Scientist: The target is a carboxypeptidase regulatory-like domain-containing protein from Gemmata, or possibly one domain of it: MTTGFPARKLSGAVFVVLCLVAGCSSQKPTASVSGTVSYNGKPQTVGSINLISDTGSGGQAILSENGAFKIEGPLDATEYKVFLQPPVPGQLPPGTKQPPAAKFNLPPKFQQPNSSGVRITLKQGTNDGVVIELKD

The starting design is a 64-residue minibinder: SEELKRRIIAPGILQSLFRAANKARFFYEEAEDGEEKEELKKMYDALQEAVMAYFELYQRLLQQ

This is the structural model for those sequences.
């Protein structure tokens, strides 16, 4: 007798219909991220971290004195290439001294997303405690 | 020119593009279904394309 046939033909394709009712909060299929960046074991405290996806979504955050960053989004829940940029002169109020460019010593490869070798994947919702280590 | 190249790769351009795109997306997700929502989606998509175009130029110029 044929015994292994049940359940497999169930109409699994029917339940796509209801997600629209779940309410406004479930309408944020987006991500945020926070974490730290280090270079060769030292916190990277100068410059900005940048995330860019294959579709052009992404974001930027200024690194704090502890190498910490936060990008509130909205970001896609997807994979991102990570790269850093030197401090942006126009991000400070007029008349404020700028961080010295000499303290941004990252090798050029970490300043380009395709050569940095660093990728992170964000899940929907909050992604805390992401550790980004840049190593030569 | 090398000065123009340096100005193009400066960090502010990408930051501005991301900021605009994220704002467009925020409004798109809040908008009620209809013509305005479709237009906000188109604006967001165009900003993403601009990010990708700038990114390709950025990478090419940095490799020189």
């Amino acid at each position: 007798m044929t015994t292994g046939f049940p359940a497999r033909k169930l109409s699994g394709a029917v339940f796509v219909v209801l997600c629209l009712v779940a309410g406004c909060s479930s309408q944020k299929p987006t991500a945020s991220v926070s974490g730290t960046v280090s270079y060769n074991g030292k916190p990277q405290t100068v410059g900005s971290i940048n995330l860019i996806s294959d579709t052009g979504s992404g974001g930027q955050a200024i690194l704090s004195e502890n190498g910490a960053f936060k990008i509130e989004g909205p970001l896609d829940a997807t994979e991102y290439k990570v790269f850093l940029q030197p401090p942006v002169p126009g991000q400070l109020p007029p008349g404020t001294k700028q961080p010295p460019a000499a303290k941004f010593n990252l090798p050029p490869k970490f300043q380009q997303p395709n050569s940095s070798g660093v990728r992170i994947t964000l899940k929907q919702g909050t992604n805390d405690g992401v550790v980004i280590e840049l190593k030569d | 020119s090398e000065e123009l190249k340096r100005r193009i790769i400066a960090p502010g351009i990408l930051q501005s593009l991301f900021r605009a795109a994220n704002k467009a997306r925020f409004f798109y997700e809040e908008a009620e279904d209809g013509e305005e929502k479709e237009e906000l989606k188109k604006m967001y998509d165009a900003l993403q394309e601009a990010v990708m175009a700038y990114f390709e130029l950025y990478q090419r110029l940095l490799q020189q």

Where does it sit?

Colleague: Its second and third helices lie against target strands that include Ile52, Gly56 to Gln60, Phe83 and Gln85. They also reach the loop around Pro74 and Asp76, and the stretch from Gln111 to Asn114. All the structures and binding effects here are computed, not measured.

Scientist: What does Y58F do? The binder's Tyr58, in helix 3, rests on target Phe83 and hydrogen-bonds to Gln85 and the backbone of Gln111.

Colleague: It is predicted to weaken binding, and no reliable pose emerges. Phenylalanine keeps the ring but lacks the hydroxyl, so those hydrogen bonds probably help anchor the helix.

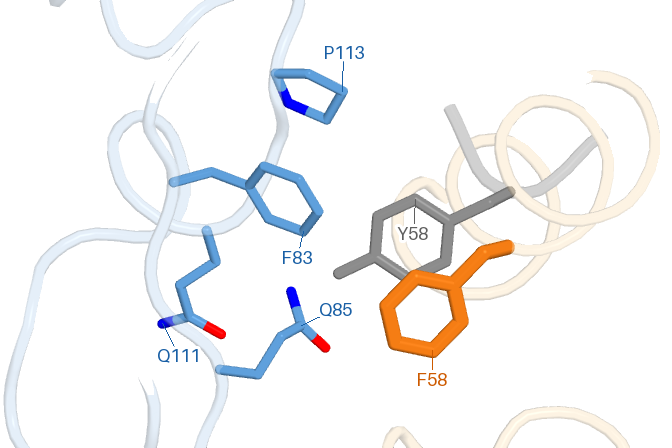
Y58F near target Phe83, Gln85 and Gln111, with the old side chain gray, the new one orange and target residues blue. Dashes in these pictures mark polar contacts in a single prediction; the discussion ignores those that don't recur across predictions.

Scientist: And V51H? Val51, also in helix 3, sits against the target's Gly56.

Colleague: That brings a large predicted loss, with no dependable placement of the binder. Glycine lets a neighbor come right up to the backbone, and a bulkier, polar histidine may not fit that close approach.

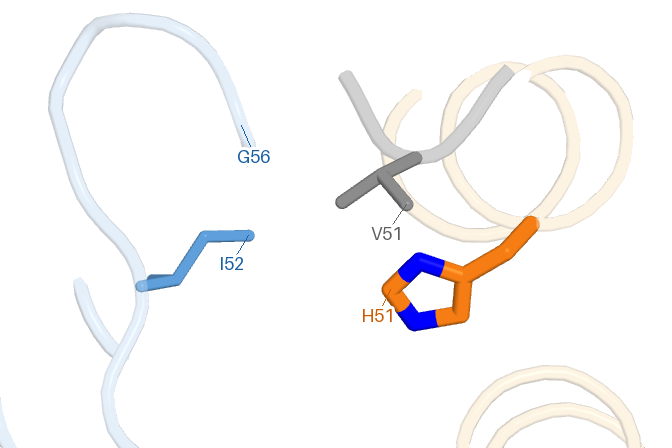
V51H beside target Ile52 and Gly56.

Scientist: Leu62, near the end of that helix, touches target Gln112. What about L62M?

Colleague: The predicted effect is positive, making this the best design so far. Met62 keeps the contact, and the binder's Asn22 gains a hydrogen bond to the backbone of target Gly58. A flexible, unbranched side chain may let the helices settle more comfortably.

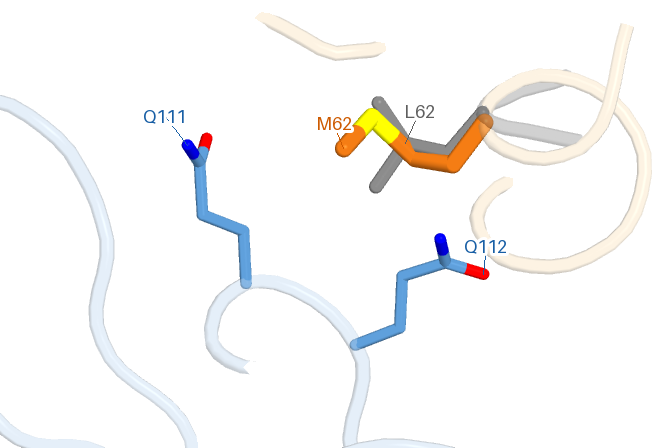
L62M with target Gln111 and Gln112.

Scientist: On that design, take E29Q+F55K. Glu29 in helix 2 only grazes target Lys28 and Thr30, while Phe55 in helix 3 packs against Ile52 and Pro113.

Colleague: The pair is predicted to be strongly deleterious, and the pose becomes uncertain. I suspect the lysine, which puts a charge against nonpolar side chains, but the two substitutions aren't separated.

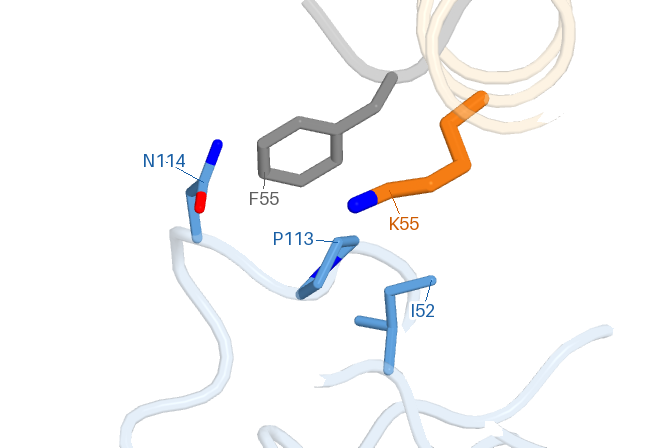
F55K with target Ile52, Pro113 and Asn114.

Scientist: How about L14P+Q15I in helix 2? Leu14 contacts target Phe83, and Gln15 lies against Gln60, hydrogen-bonding to it and to Gln91.

Colleague: This is expected to be a much weaker binder, and it has no convincing pose. Proline lacks the backbone NH that a helix uses and may distort it. Isoleucine gives up the side-chain hydrogen bonds, so either could contribute.

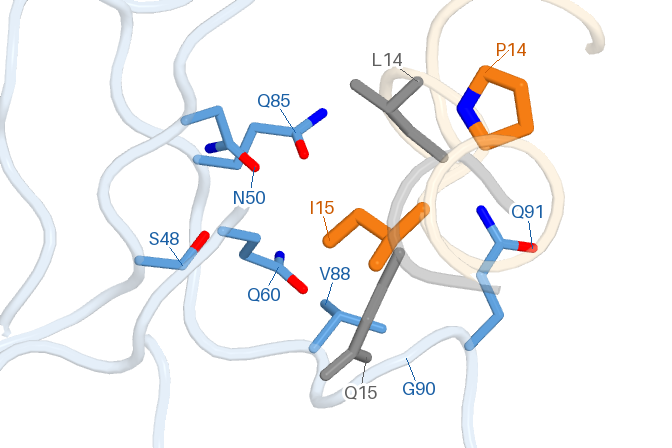
L14P+Q15I near target Asn50, Gln60, Gln85 and Gln91.

Scientist: What of Q48R+Q59E, both in helix 3? Gln48 skims target Thr55, Gly56 and Ser57, and Gln59 rests on Pro113 and Asn114.

Colleague: They give a predicted gain and both carry forward. Arg48 lies along target Gly56 and Ser57 and hydrogen-bonds to the Thr55 backbone. Glu59 keeps the packing and adds a hydrogen bond to Asn114, while the binder's Phe18 picks up target Ile52. Arginine's reach plausibly suits that exposed backbone, though the credit belongs to the pair.

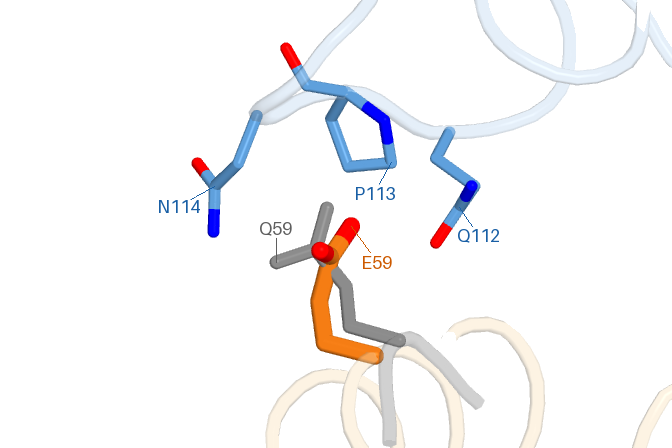
Q59E with target Gln112, Pro113 and Asn114.

Scientist: Then F18N+M52N? Phe18 in helix 2 covers target Ile52, Gly58 and Gly59, and Met52 in helix 3 lies over Asp54, Thr55 and Gly56.

Colleague: Binding is predicted to weaken sharply, leaving no trustworthy pose. Two large nonpolar side chains become short polar ones, which probably leaves the strand surface poorly covered.

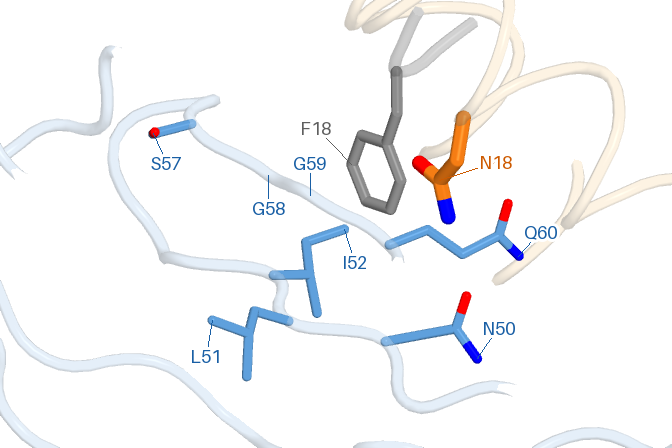
F18N near target Ile52, Gly58, Gly59 and Gln60.

Scientist: Ile9, in helix 1, makes only glancing contact with target Gln85. How does I9F fare?

Colleague: The predicted effect is strongly negative. Phe9 finds no consistent partner on the target, and the binder's Met62 loses target Gln112. Those contacts hardly explain so large a change, although the ring might disturb how the binder's own helices pack.

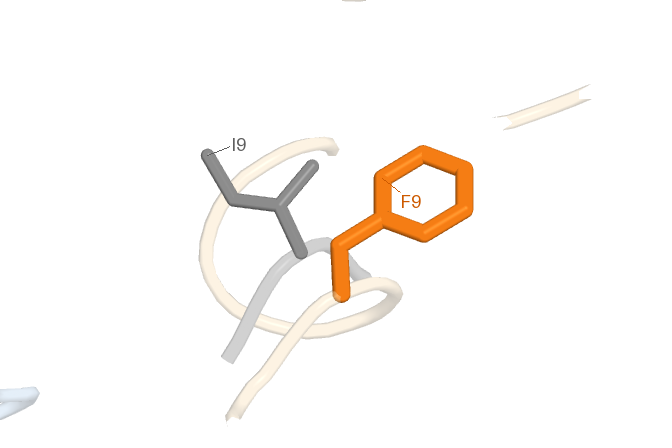
I9F, with the old binder laid onto the new pose and no target residue near enough to draw.

Scientist: And F55L? In the best design so far, Phe55 touches target Ile52, Phe83 and Pro113.

Colleague: It is predicted to be beneficial, so it stays. Leu55 contacts only Ile52. The binder's Met52 also loses target Asp54, and its Tyr58 loses Phe83, while its Gln63 gains a hydrogen bond to Gln112. Leucine, unlike lysine, keeps the spot nonpolar, and its smaller size may let helix 3 seat differently.

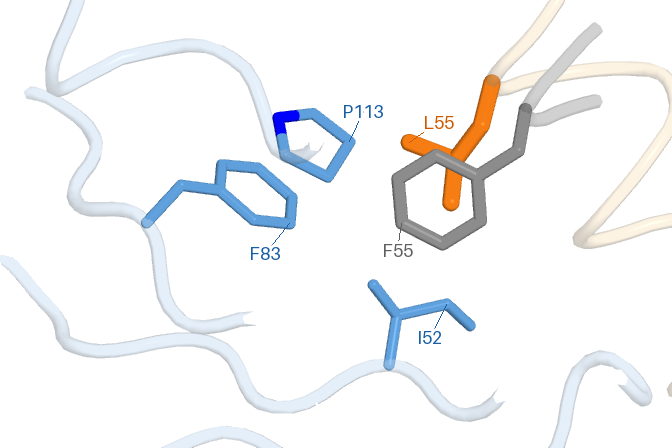
F55L among target Ile52, Phe83 and Pro113.

Scientist: What happens with Q15G+Q63N? Gln15 packs and hydrogen-bonds with target Gln60, and Gln63, at the end of helix 3, has that bond to Gln112.

Colleague: The pair is predicted to strengthen binding and becomes the best design so far. Asn63 keeps the bond to Gln112. Gly15 scarcely meets target Gln60, which now hydrogen-bonds to the backbone of the binder's Pro11, and the binder's Tyr58 regains target Phe83. Glycine may make room that glutamine or isoleucine would fill, but its effect isn't isolated.

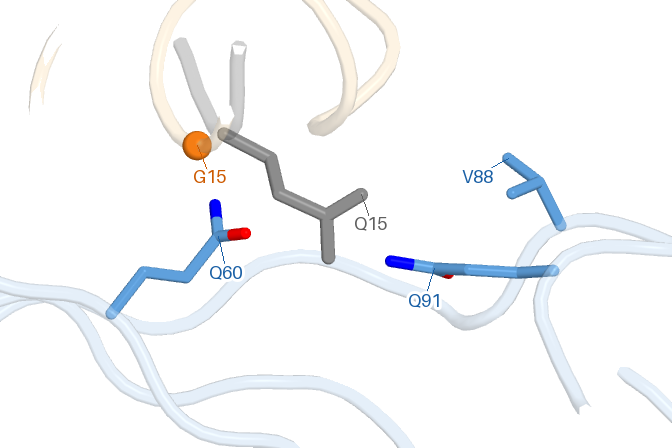
Q15G with target Gln60, Val88 and Gln91.

Scientist: Consider F18Y+Y58F. Phe18 now spans target Ile52 and Gly58 through Gln60. Tyr58 touches Phe83 and bonds to the Gln111 backbone.

Colleague: The result is a predicted loss. Tyr18 keeps the packing and adds a hydrogen bond to the backbone of target Leu51, but Phe58 trades its contacts for packing on Gln112. The binder's Pro11 loses its bond to target Gln60, and its Val51 leaves Gly56. Since Y58F alone is also unfavorable, the missing hydroxyl is the likelier cause.

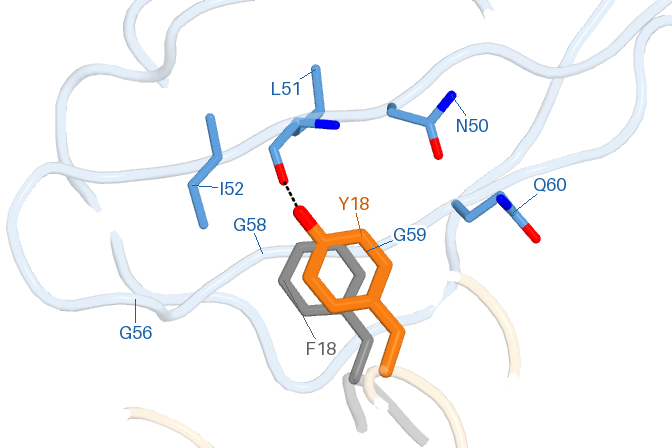
F18Y with target Leu51, Ile52, Gly58, Gly59 and Gln60.

Scientist: What about N22M+E59L? Asn22 in helix 2 bonds to the backbone of target Gly58. Glu59 packs against Pro113 and Asn114, bonding to the latter's backbone and side chain.

Colleague: That is predicted to be neutral, so neither is kept. Met22 lies on target Gly73 and Pro74, and Leu59 on Gln112. The binder's Tyr44 gains a hydrogen bond to target Asp76, while its Leu14 and Met62 lose Phe83 and Gln112, respectively. The new contacts may roughly offset the lost ones.

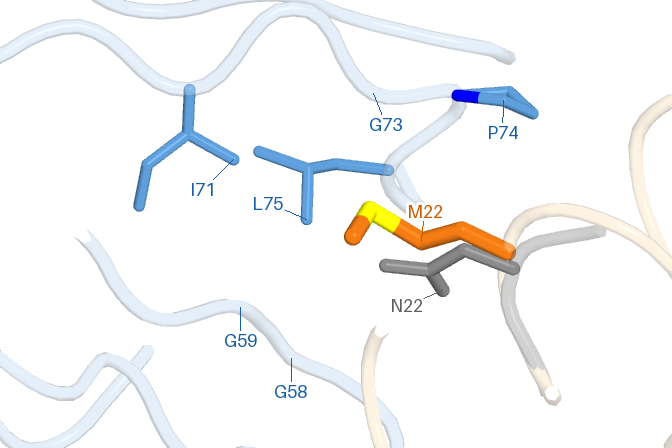
N22M near target Gly58, Gly73 and Pro74.

Scientist: And P11A? Pro11, early in helix 2, rests on target Gln85 and Val88, besides its backbone bond to Gln60.

Colleague: The predicted effect is negligible, and proline stays. Ala11 only brushes Val88, which suggests those contacts add little.

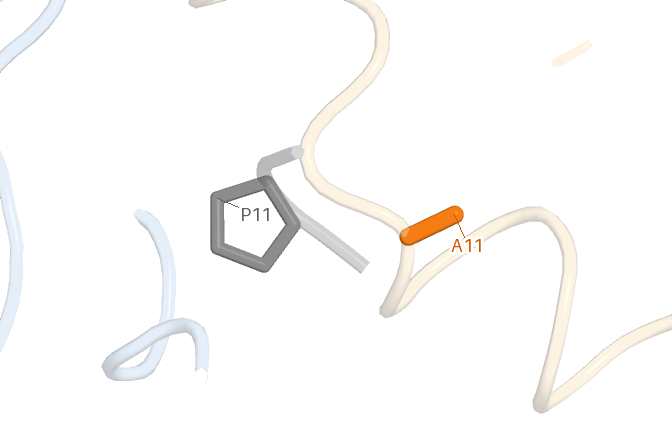
P11A, with the old binder superimposed on the new pose and no target residue close enough to show.

Scientist: How does E29L+Y44F go? Glu29 touches target Thr30, and Tyr44 in helix 3 grazes Ser57 and Asp76.

Colleague: Predicted binding is about unchanged, and the pair is dropped. Leu29 hardly reaches Thr30, and Phe44 has no stable contact. The binder's Arg48 swaps its bond to target Thr55 for a salt bridge with Asp76. Both substituted positions seem peripheral.

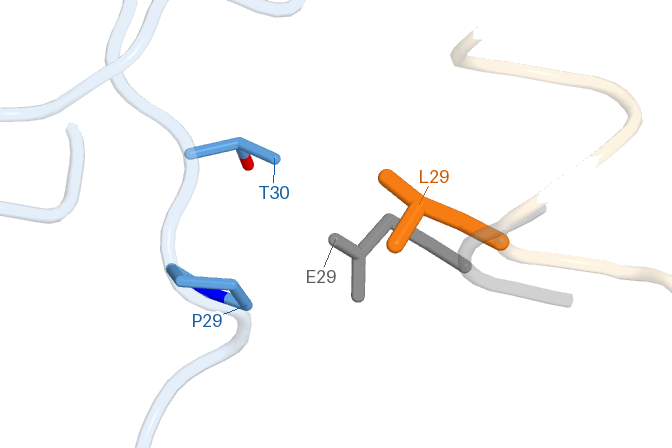
E29L beside target Pro29 and Thr30.

Scientist: Arg25 in helix 2 lies against target Pro74 and forms a salt bridge with Asp76. What does R25E do?

Colleague: It is predicted to be deleterious. Glu25 still touches Pro74 but puts a negative charge beside Asp76, probably turning attraction into repulsion. The binder's Arg48 pairs with Asp76 instead, while its Pro11, Val51 and Tyr58 lose contacts with target Gln60, Gly56 and Phe83, respectively.

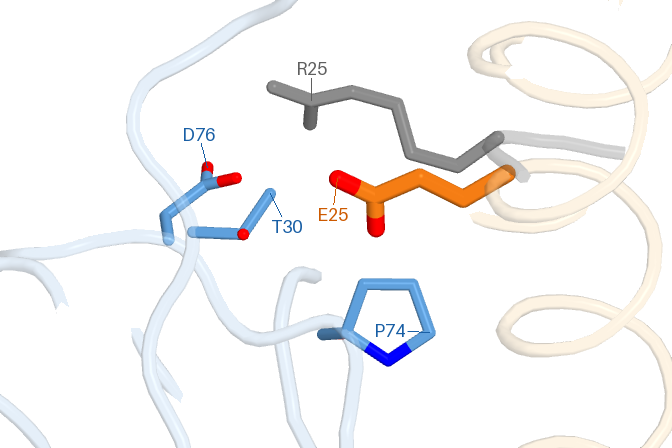
R25E with target Thr30, Pro74 and Asp76.

Scientist: And E59T, where glutamate has the packing and hydrogen bonds at target Pro113 and Asn114?

Colleague: The prediction is neutral, and glutamate remains. Thr59 gives up those contacts and only skims Gln112, so they appear dispensable. That hints that Arg48 matters more in the Q48R+Q59E gain, without proving it.

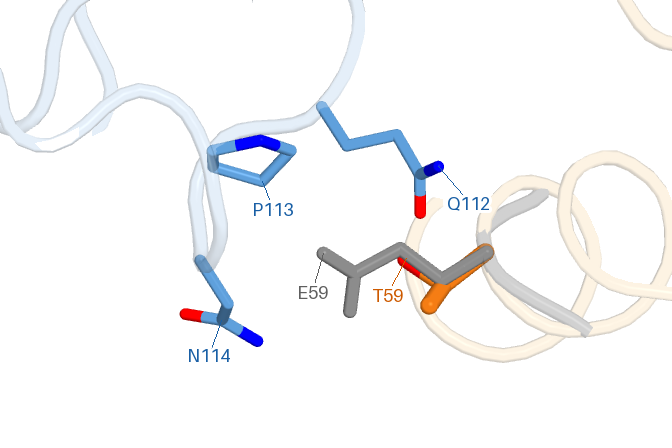
E59T near target Gln112, Pro113 and Asn114.

Scientist: What about F18V+E29I? Phe18 covers target Ile52 and Gly58 through Gln60, and Glu29 meets Thr30.

Colleague: This design is expected to be a far weaker binder. The pose shifts, leaving Val18 in faint contact with target Asn50 and Phe83, and Ile29 on Pro74. The binder's Pro11 loses its partners. Leucine is tolerated at position 29, so I suspect valine is too small to replace the ring, though the changes come together.

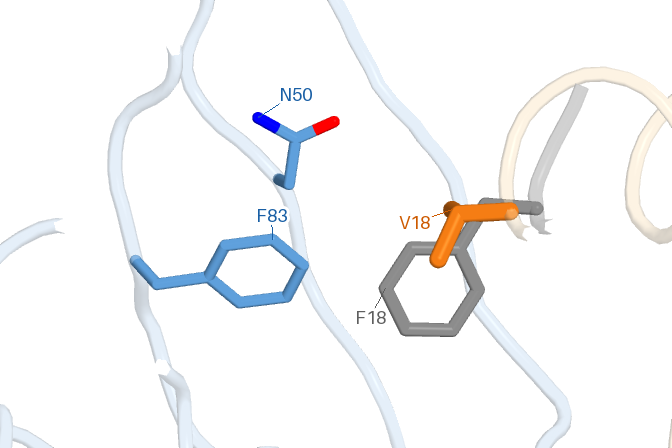
F18V near target Asn50 and Phe83, with the old binder laid onto the new pose.

Scientist: And L14F+N63A? Leu14 sits against target Asn50 and Phe83, and Asn63 bonds to Gln112.

Colleague: No clear gain or loss is predicted, so these aren't kept. Phe14 holds on to Phe83, while Ala63 just brushes Gln112. The binder's Val51 takes over from its Leu55 in touching target Ile52. There seems to be room for a larger nonpolar group at position 14, unless the two effects cancel.

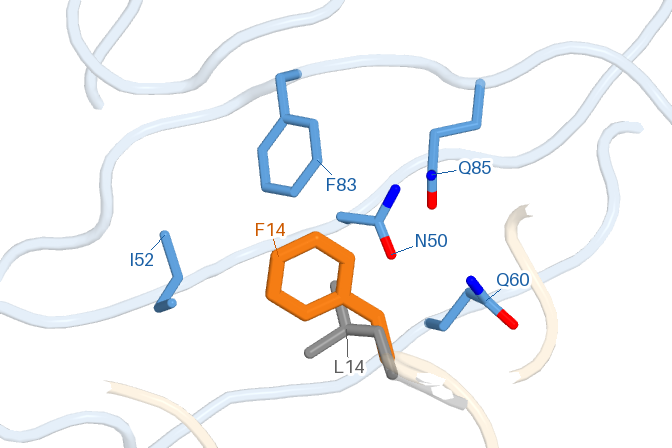
L14F with target Asn50, Ile52 and Phe83.

Scientist: Which design comes out best overall?

Colleague: The one carrying Q15G+Q48R+F55L+Q59E+L62M+Q63N. It is expected to be a much stronger binder than the start, and its interface is predicted with confidence. Its sequence is: SEELKRRIIAPGILGSLFRAANKARFFYEEAEDGEEKEELKKMYDALREAVMAYLELYERLMNQ

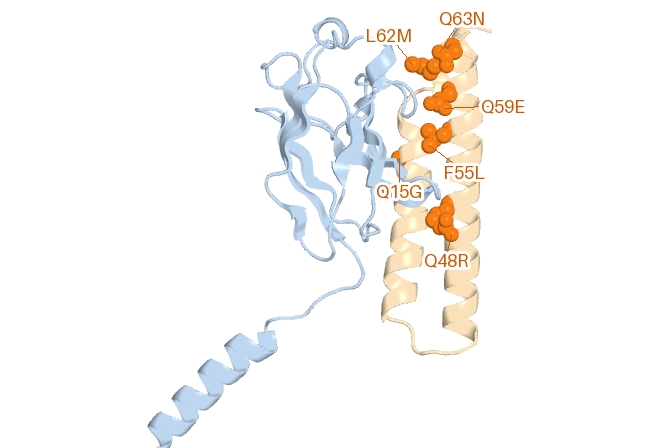
The whole final complex, with the target pale blue, the binder pale orange and side chains that differ from the start as orange spheres.

Scientist: So what does this target want from a binder?

Colleague: The predictions favor nonpolar cover for its strands. That means a phenylalanine at binder position 18 over target Ile52 and Gly58 to Gln60, a compact valine at 51 against Gly56, and leucine rather than phenylalanine at 55. Leucine or phenylalanine at 14 and methionine at 52 complete the patch.

Around it, they favor the binder's Tyr58, with a hydroxyl for the target's Gln111 backbone, a positive residue at 25 facing Asp76, and methionine at 62 against Gln112. Arginine at 48 and glycine at 15 belong to favorable pairs. Binder positions 11, 22, 29, 44, 59 and 63 look more forgiving.

The predictions argue against phenylalanine at 9 or 58, histidine at 51 and a negative charge at 25. On the evidence of paired substitutions, they also disfavor proline at 14, lysine at 55 and smaller side chains at 18 and 52.